# Nanobody substitutions against a DUF2383 protein

The target is a DUF2383 domain-containing protein from Alphaproteobacteria.

Target sequence: MNQLMLSEEEGAFRALGVACQSASHYYEAAANVTEDEWQAFARKRAAAYADAARKIAELLKRDDVLPGSPDADMEWLKQIALRAQAAISGDEAGTLLKSFARTERKIWDGLGDLGQAGMPPPHEDVAGDLAKLAMDGFRWLGKEKQALLDRSG

Starting nanobody, numbered sequentially along its chain: EVQLVESGGRLVRTGGSLRLSCAASGFTFSSYDMGWFRQAPGKEREVVAAIFSSVGITWHADFVKGRFTISRDNAKNTVYLQMNSLKPEDTAVYYCAATSNPWKIFFGEMDYWGQGTQVTVSS

Modelled complex:
């Protein structure tokens, strides 16, 4: 019942928690089908987003709001299939770049939704840490995109 | 029509300070992410600092951290770059840029660019 009566702020924060769970599960799956620097990146991201999801869930529980969860049957299966196909394709790095960037973008979009709604200091601190985490992800991916362009040209 | 107009670039001595301004028009300023980029002669354009509207945070490149500060004033549709402890290697044309897609900042793929303002730091 409380989830159906959420304030705009509570709803945005809960949705951010779901996005973090989704990103963590995605990067866990990606780590299973990647190697070297991509695997290391995926493992580190999976752990970081799992930790963020846990912190969000703790704050939601203090606010008497049940944490959400992603739709594992549909979204995870599709993302796992895309990762497996990327590992088989001849443009693995380009496919991974696009997919990892999409994953980080979903976090950023959730932060944008939350920023418009506003939050108290404990929730704001977690959101700030997430924004830094997403920026670090985009920076790493931007460097990888540039490396791909340099090798092809 | 979108316009980004930089101002404040000039010659300063090593160790000096300078404040750049970028006046924006033609879009909803408060919903765009802003960045400062620079291009020295013979070098590629590089991101210096960013300020993100959606999350209210800033980012600064390591080579300017502690010396430069990006800020914005939504009431004036203006983004600033406060530049302290300037060094000769900071000599460059500085560009203001805007995007509604924050990941583009680190990919150098901004939606709008200003014309640039020259900063020259003398020895």
């Amino acid at each position: 019942m409380n989830q159906l009566m959420l304030s705009e702020e509570e709803g945005a924060f809960r949705a951010l928690g779901v996005a973090c769970q989704s990103a963590s599960h995605y990067y866990e799956a990606a780590a299973n089908v990647t190697e070297d620097e991509w695997q290391a990146f995926a493992r580190k991201r999976a752990a970081a987003y799992a930790d963020a999801a846990r912190k969000i869930a703790e704050l939601l529980k203090r606010d008497d709001v049940l944490p959400g969860s992603p739709d594992a049957d549909m979204e995870w299966l599709k993302q796992i299939a895309l990762r497996a196909q990327a590992a088989i394709s001849g443009d693995e790095a380009g496919t991974l770049l696009k997919s990892f960037a999409r994953t980080e973008r979903k976090i950023w979009d959730g932060l944008g939704d939350l920023g418009q709604a506003g939050m108290p200091p404990p929730h704001e601190d977690v959101a700030g840490d997430l924004a830094k985490l997403a920026m670090d992800g985009f920076r790493w991916l931007g460097k990888e995109k540039q490396a791909l362009l340099d090798r092809s040209g | 029509e979108v316009q980004l107009v930089e101002s404040g670039g000039r010659l300063v001595r090593t160790g000096g300070s300078l404040r750049l301004s970028c006046a924006a028009s033609g879009f909803t300023f408060s919903s765009y992410d802003m960045g400062w980029f620079r291009q020295a002669p013979g070098k590629e354009r590089e991101v210096v600092a960013a300020i993100f509207s959606s999350v209210g945070i800033t980012w600064h490149a390591d080579f300017v951290k502690g010396r430069f500060t990006i800020s914005r004033d939504n009431a004036k549709n203006t983004v600033y770059l406060q530049m302290n402890s300037l060094k000769p290697e900071d000599t460059a044309v500085y560009y203001c840029a805007a995007t509604s897609n924050p990941w583009k900042i680190f990919f150098g793929e901004m939606d709008y660019w200003g014309q640039g303002t020259q900063v020259t730091v003398s020895s």

All structures and binding effects here come from computation rather than measurement.

## p.Trp103Phe

Does this candidate retain less affinity than the starting nanobody?

Prediction: Yes, it retains less. In the binder's CDR3 loop, Trp103 rests against target Arg105 and Phe138. Phenylalanine, smaller and unable to donate a side-chain hydrogen bond, yields no reliable binding arrangement. The start remains the parent sequence, the best design so far.

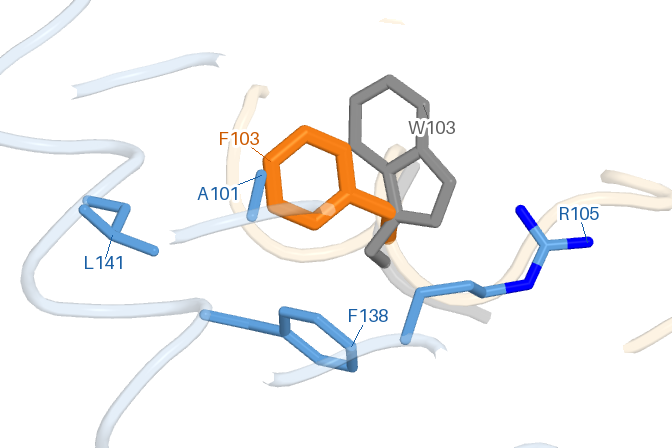
p.Trp103Phe, with the old side chain gray, the new one orange, and target residues including Arg105 and Phe138 blue. Only one of the repeated predictions is pictured each time, with dashes for its possible hydrogen bonds; a bond that most other predictions lack is treated as absent in the text.

## p.Thr58Ile

How does this candidate stack up against the parent sequence on binding?

Prediction: Roughly level, so it is not kept. Binder Thr58, in CDR2, only grazes target Met135, and isoleucine makes no lasting contact, suggesting a peripheral position.

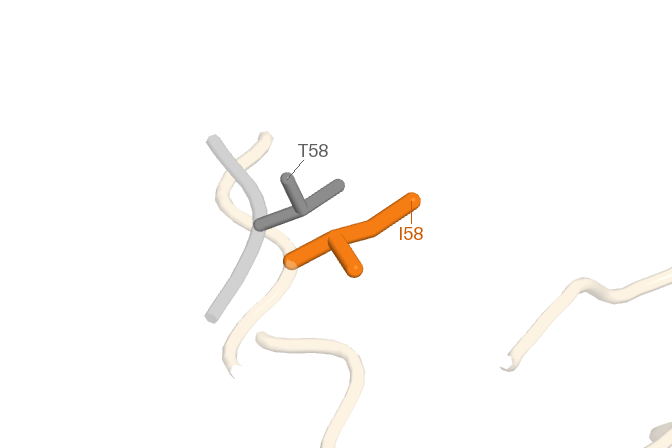
p.Thr58Ile, with no target residue near enough to draw.

## p.Ile57Phe + p.Pro102Gly + p.Trp103Tyr

Is this combination bad news for binding?

Prediction: No, binding rises sharply, and this becomes the parent sequence. Binder Tyr103 keeps tryptophan's partners while adding a hydrogen bond to target Arg105 and packing against target Trp108, which binder Gly102 touches more lightly than proline does. In CDR2, Phe57 keeps target Ala131 and trades Met135 for Gly128, while binder Val55 loses target Ala131. This candidate alone cannot apportion the credit.

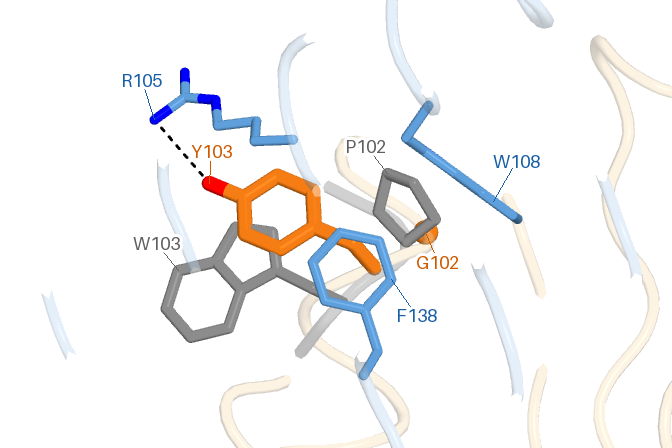
p.Trp103Tyr and p.Pro102Gly beside target Arg105, Trp108 and Phe138.

## p.Glu109Gly

Does this candidate hold the target less tightly than the parent sequence?

Prediction: Yes, far less. Glu109 in CDR3 forms a salt bridge with target Lys145. Glycine removes the charge and may loosen the loop, either of which could explain why no dependable complex emerges.

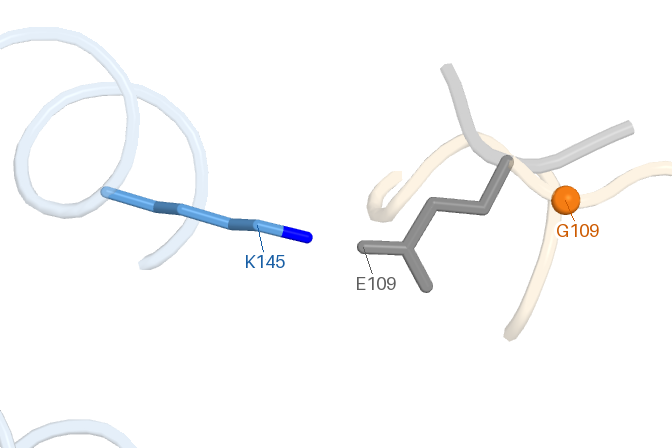
p.Glu109Gly near target Lys145.

## p.Ser54Arg

Where does this candidate stand against the parent sequence on binding?

Prediction: Ahead of it, and the substitution is carried forward. Ser54 in CDR2 merely brushes target Gly112 and Gly115. The longer, positively charged arginine lies against Gly112 and reaches target Asp113 to form a salt bridge, the likely source of the gain.

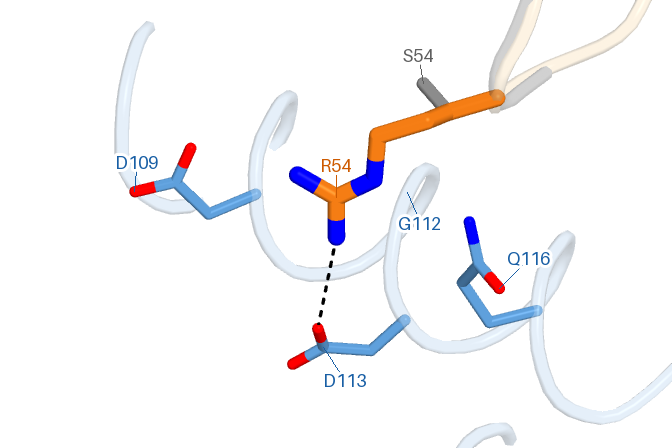
p.Ser54Arg with target Asp109, Gly112, Asp113 and Gln116.

## p.Phe107Glu

Does this substitution spell trouble for binding?

Prediction: Yes, binding suffers badly. Phe107 in CDR3 covers target Phe138, Leu141, Gly142 and Lys145. Glutamate leaves the binder without a convincing placement, probably because this largely nonpolar patch suits a ring better than a charge, despite the nearby lysine.

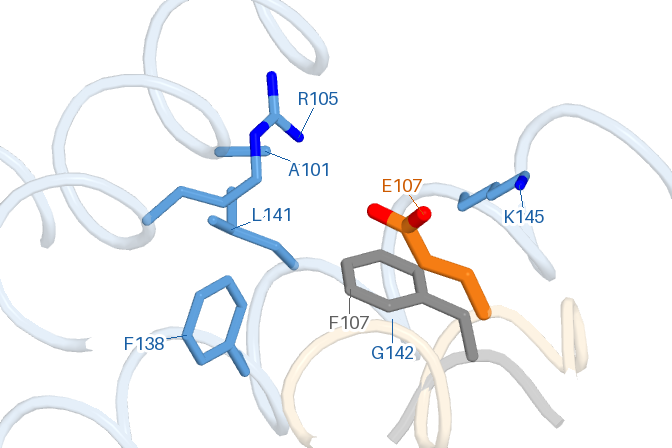
p.Phe107Glu among target residues including Phe138, Leu141, Gly142 and Lys145.

## p.Arg54Asn

Does this candidate retain less affinity than the parent sequence?

Prediction: Yes, it retains less. Binder Asn54 only skims target Gly112, and the salt bridge to target Asp113 disappears. A short, neutral amide apparently cannot replace arginine's reach and charge.

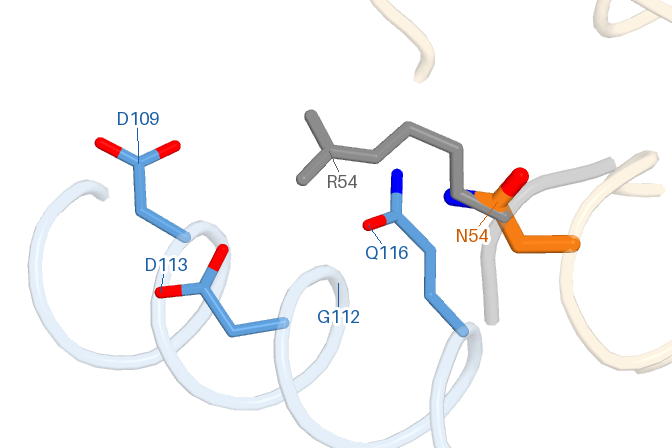
p.Arg54Asn with target Asp109, Gly112, Asp113 and Gln116.

## p.Arg54Glu

How does this candidate compare with the parent sequence on binding?

Prediction: Far behind it. The binder exchanges the positive partner of target Asp113 for a negative charge, and no trustworthy complex results. Repulsion from this acidic stretch of helix would explain why glutamate costs more than asparagine.

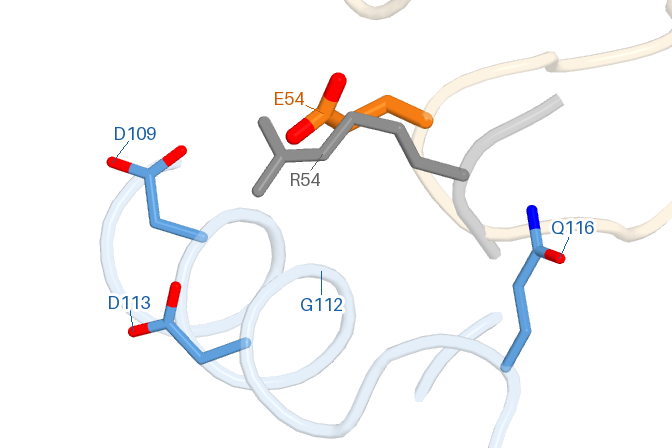
p.Arg54Glu beside target Asp109, Gly112, Asp113 and Gln116.

## p.Gly102Pro

Is this substitution bad news for binding?

Prediction: Yes, binding falls steeply. Restoring proline to CDR3 renews packing against target Trp108, and binder Phe57 gains target Met135, so the contacts do not explain the loss. The reversal shows that glycine matters in this parent sequence, perhaps by allowing a loop shape that proline's ring forbids.

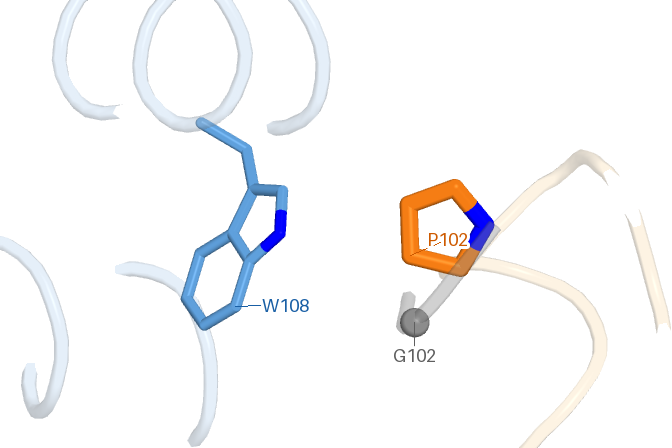
p.Gly102Pro next to target Trp108.

## p.Val55Leu + p.Tyr103Glu + p.Phe107Asn

Does this candidate keep less affinity than the parent sequence?

Prediction: Yes, far less, and its placement is uncertain. In the parent sequence, binder Val55 meets target Trp108 and Leu111, while binder Tyr103 and Phe107 both touch target Phe138. Replacing both rings with smaller polar groups probably matters more than the conservative leucine, though the effects are not separated.

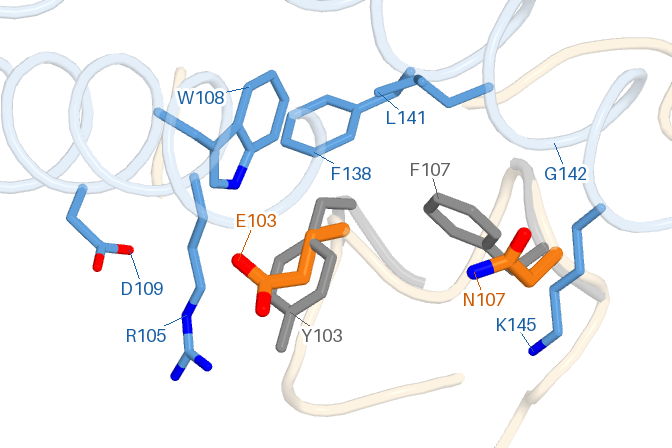
p.Tyr103Glu and p.Phe107Asn, overlaid on the parent sequence's pose, with target residues including Arg105, Trp108, Phe138 and Lys145.

## p.Tyr103Phe

How does this candidate stack up against the parent sequence on binding?

Prediction: Far behind it. Binder Phe103 still lies against target Arg105 and Phe138 but loses the hydrogen bond to Arg105 and the contact with target Trp108. Only a hydroxyl is removed, suggesting that this group both bonds and positions the ring.

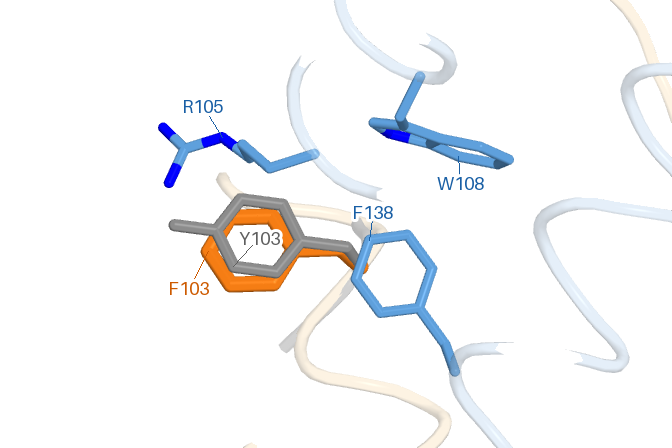
p.Tyr103Phe with target Arg105, Trp108 and Phe138.

## p.Phe107Leu

Does this substitution hurt binding?

Prediction: Yes, severely. Of phenylalanine's packing partners, binder Leu107 keeps only target Leu141, though it adds a backbone hydrogen bond with target Lys145. Elsewhere, binder Arg54 loses target Gly112, and binder Tyr103 loses target Trp108. Hydrophobicity seems insufficient without the ring's broad face.

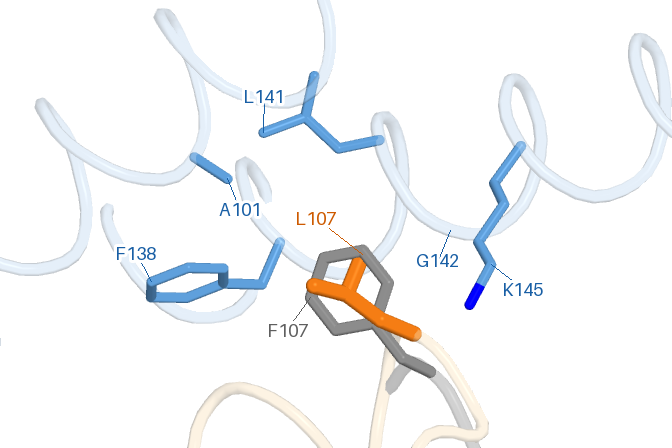
p.Phe107Leu among target residues including Phe138, Leu141 and Lys145.

## p.Phe52Glu + p.Phe57Arg + p.Tyr103Phe

Does this candidate retain less affinity than the parent sequence?

Prediction: Yes, much less, with no credible binding arrangement. In the parent sequence, the CDR2 rings cover nonpolar surface: Phe52 on target Trp108 and Met135, and Phe57 on target Gly128 and Ala131. Charges probably fit poorly there, but p.Tyr103Phe is very costly alone, so their share is unknown.

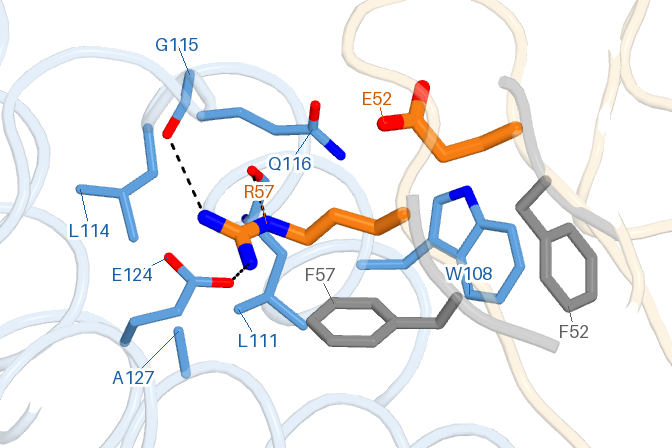
p.Phe57Arg and p.Phe52Glu with target residues including Trp108, Leu111 and Ala127.

## p.Val55Trp

Where does this candidate stand against the parent sequence on binding?

Prediction: Roughly level, and it is not kept. In CDR2, tryptophan trades valine's packing on target Trp108 and Leu111 for Leu114 and Ala127, and hydrogen-bonds to the Leu111 backbone. Binder Arg54 gains a hydrogen bond to the backbone of target Gly112 but loses its salt bridge to Asp113. The gains and losses may cancel.

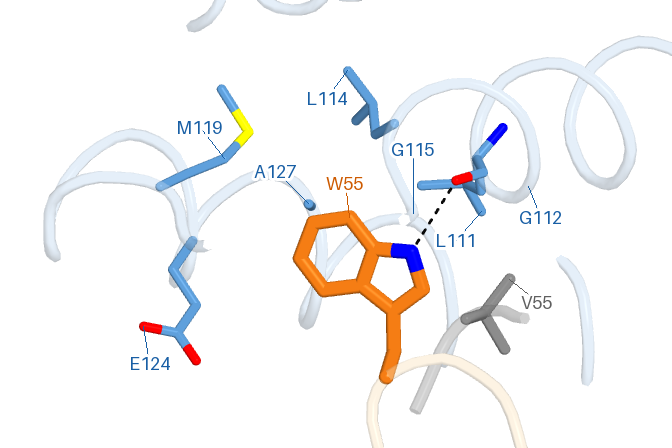
p.Val55Trp with target residues including Leu111, Gly112, Leu114 and Ala127.

## p.Val55Ile

Is this substitution bad news for binding?

Prediction: No, good news: binding rises, and the substitution is kept. Binder Ile55 touches target Trp108 and Leu111, just as valine does. No new partner explains the gain, though the extra carbon may fill the space more snugly.

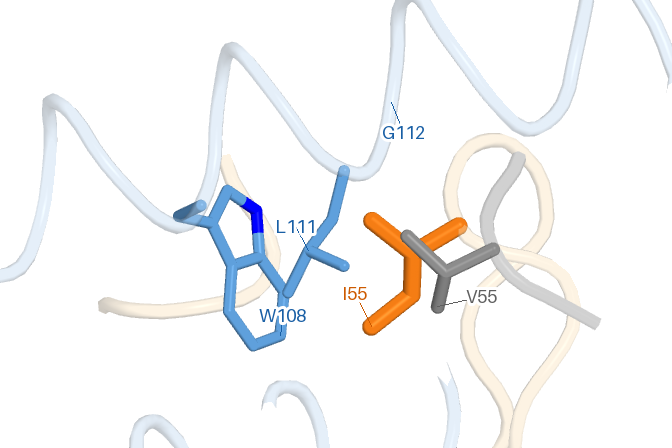
p.Val55Ile beside target Trp108, Leu111 and Gly112.

## p.Ser54Arg + p.Val55Ile + p.Ile57Phe + p.Pro102Gly + p.Trp103Tyr

These retained substitutions make up the best design overall, which has a confidently modelled interface and is predicted to bind far better than the start.

Final sequence: EVQLVESGGRLVRTGGSLRLSCAASGFTFSSYDMGWFRQAPGKEREVVAAIFSRIGFTWHADFVKGRFTISRDNAKNTVYLQMNSLKPEDTAVYYCAATSNGYKIFFGEMDYWGQGTQVTVSS

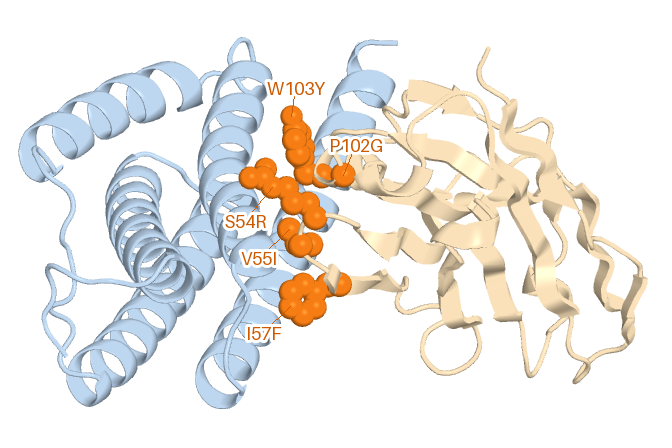
The final complex, with the target pale blue, the binder pale orange, and side chains that differ from the start as orange spheres.

What does this target want from a binder?

The predictions favor aromatic rings laid against its helices, supported by complementary charges. In CDR3, they favor flexible Gly102, Tyr103 hydrogen-bonded to target Arg105, Phe107 on the patch around target Leu141, and Glu109 paired with target Lys145. In CDR2, they favor positive Arg54 facing target Asp113 and medium-sized, nonpolar Ile55. Binder Phe52, Phe57, Trp59 and Phe106 complete the packing, though none is tested alone.

The predictions argue against proline at binder position 102, phenylalanine at 103, losing the ring at 107, glycine at 109, and a short neutral or, especially, an acidic side chain at 54.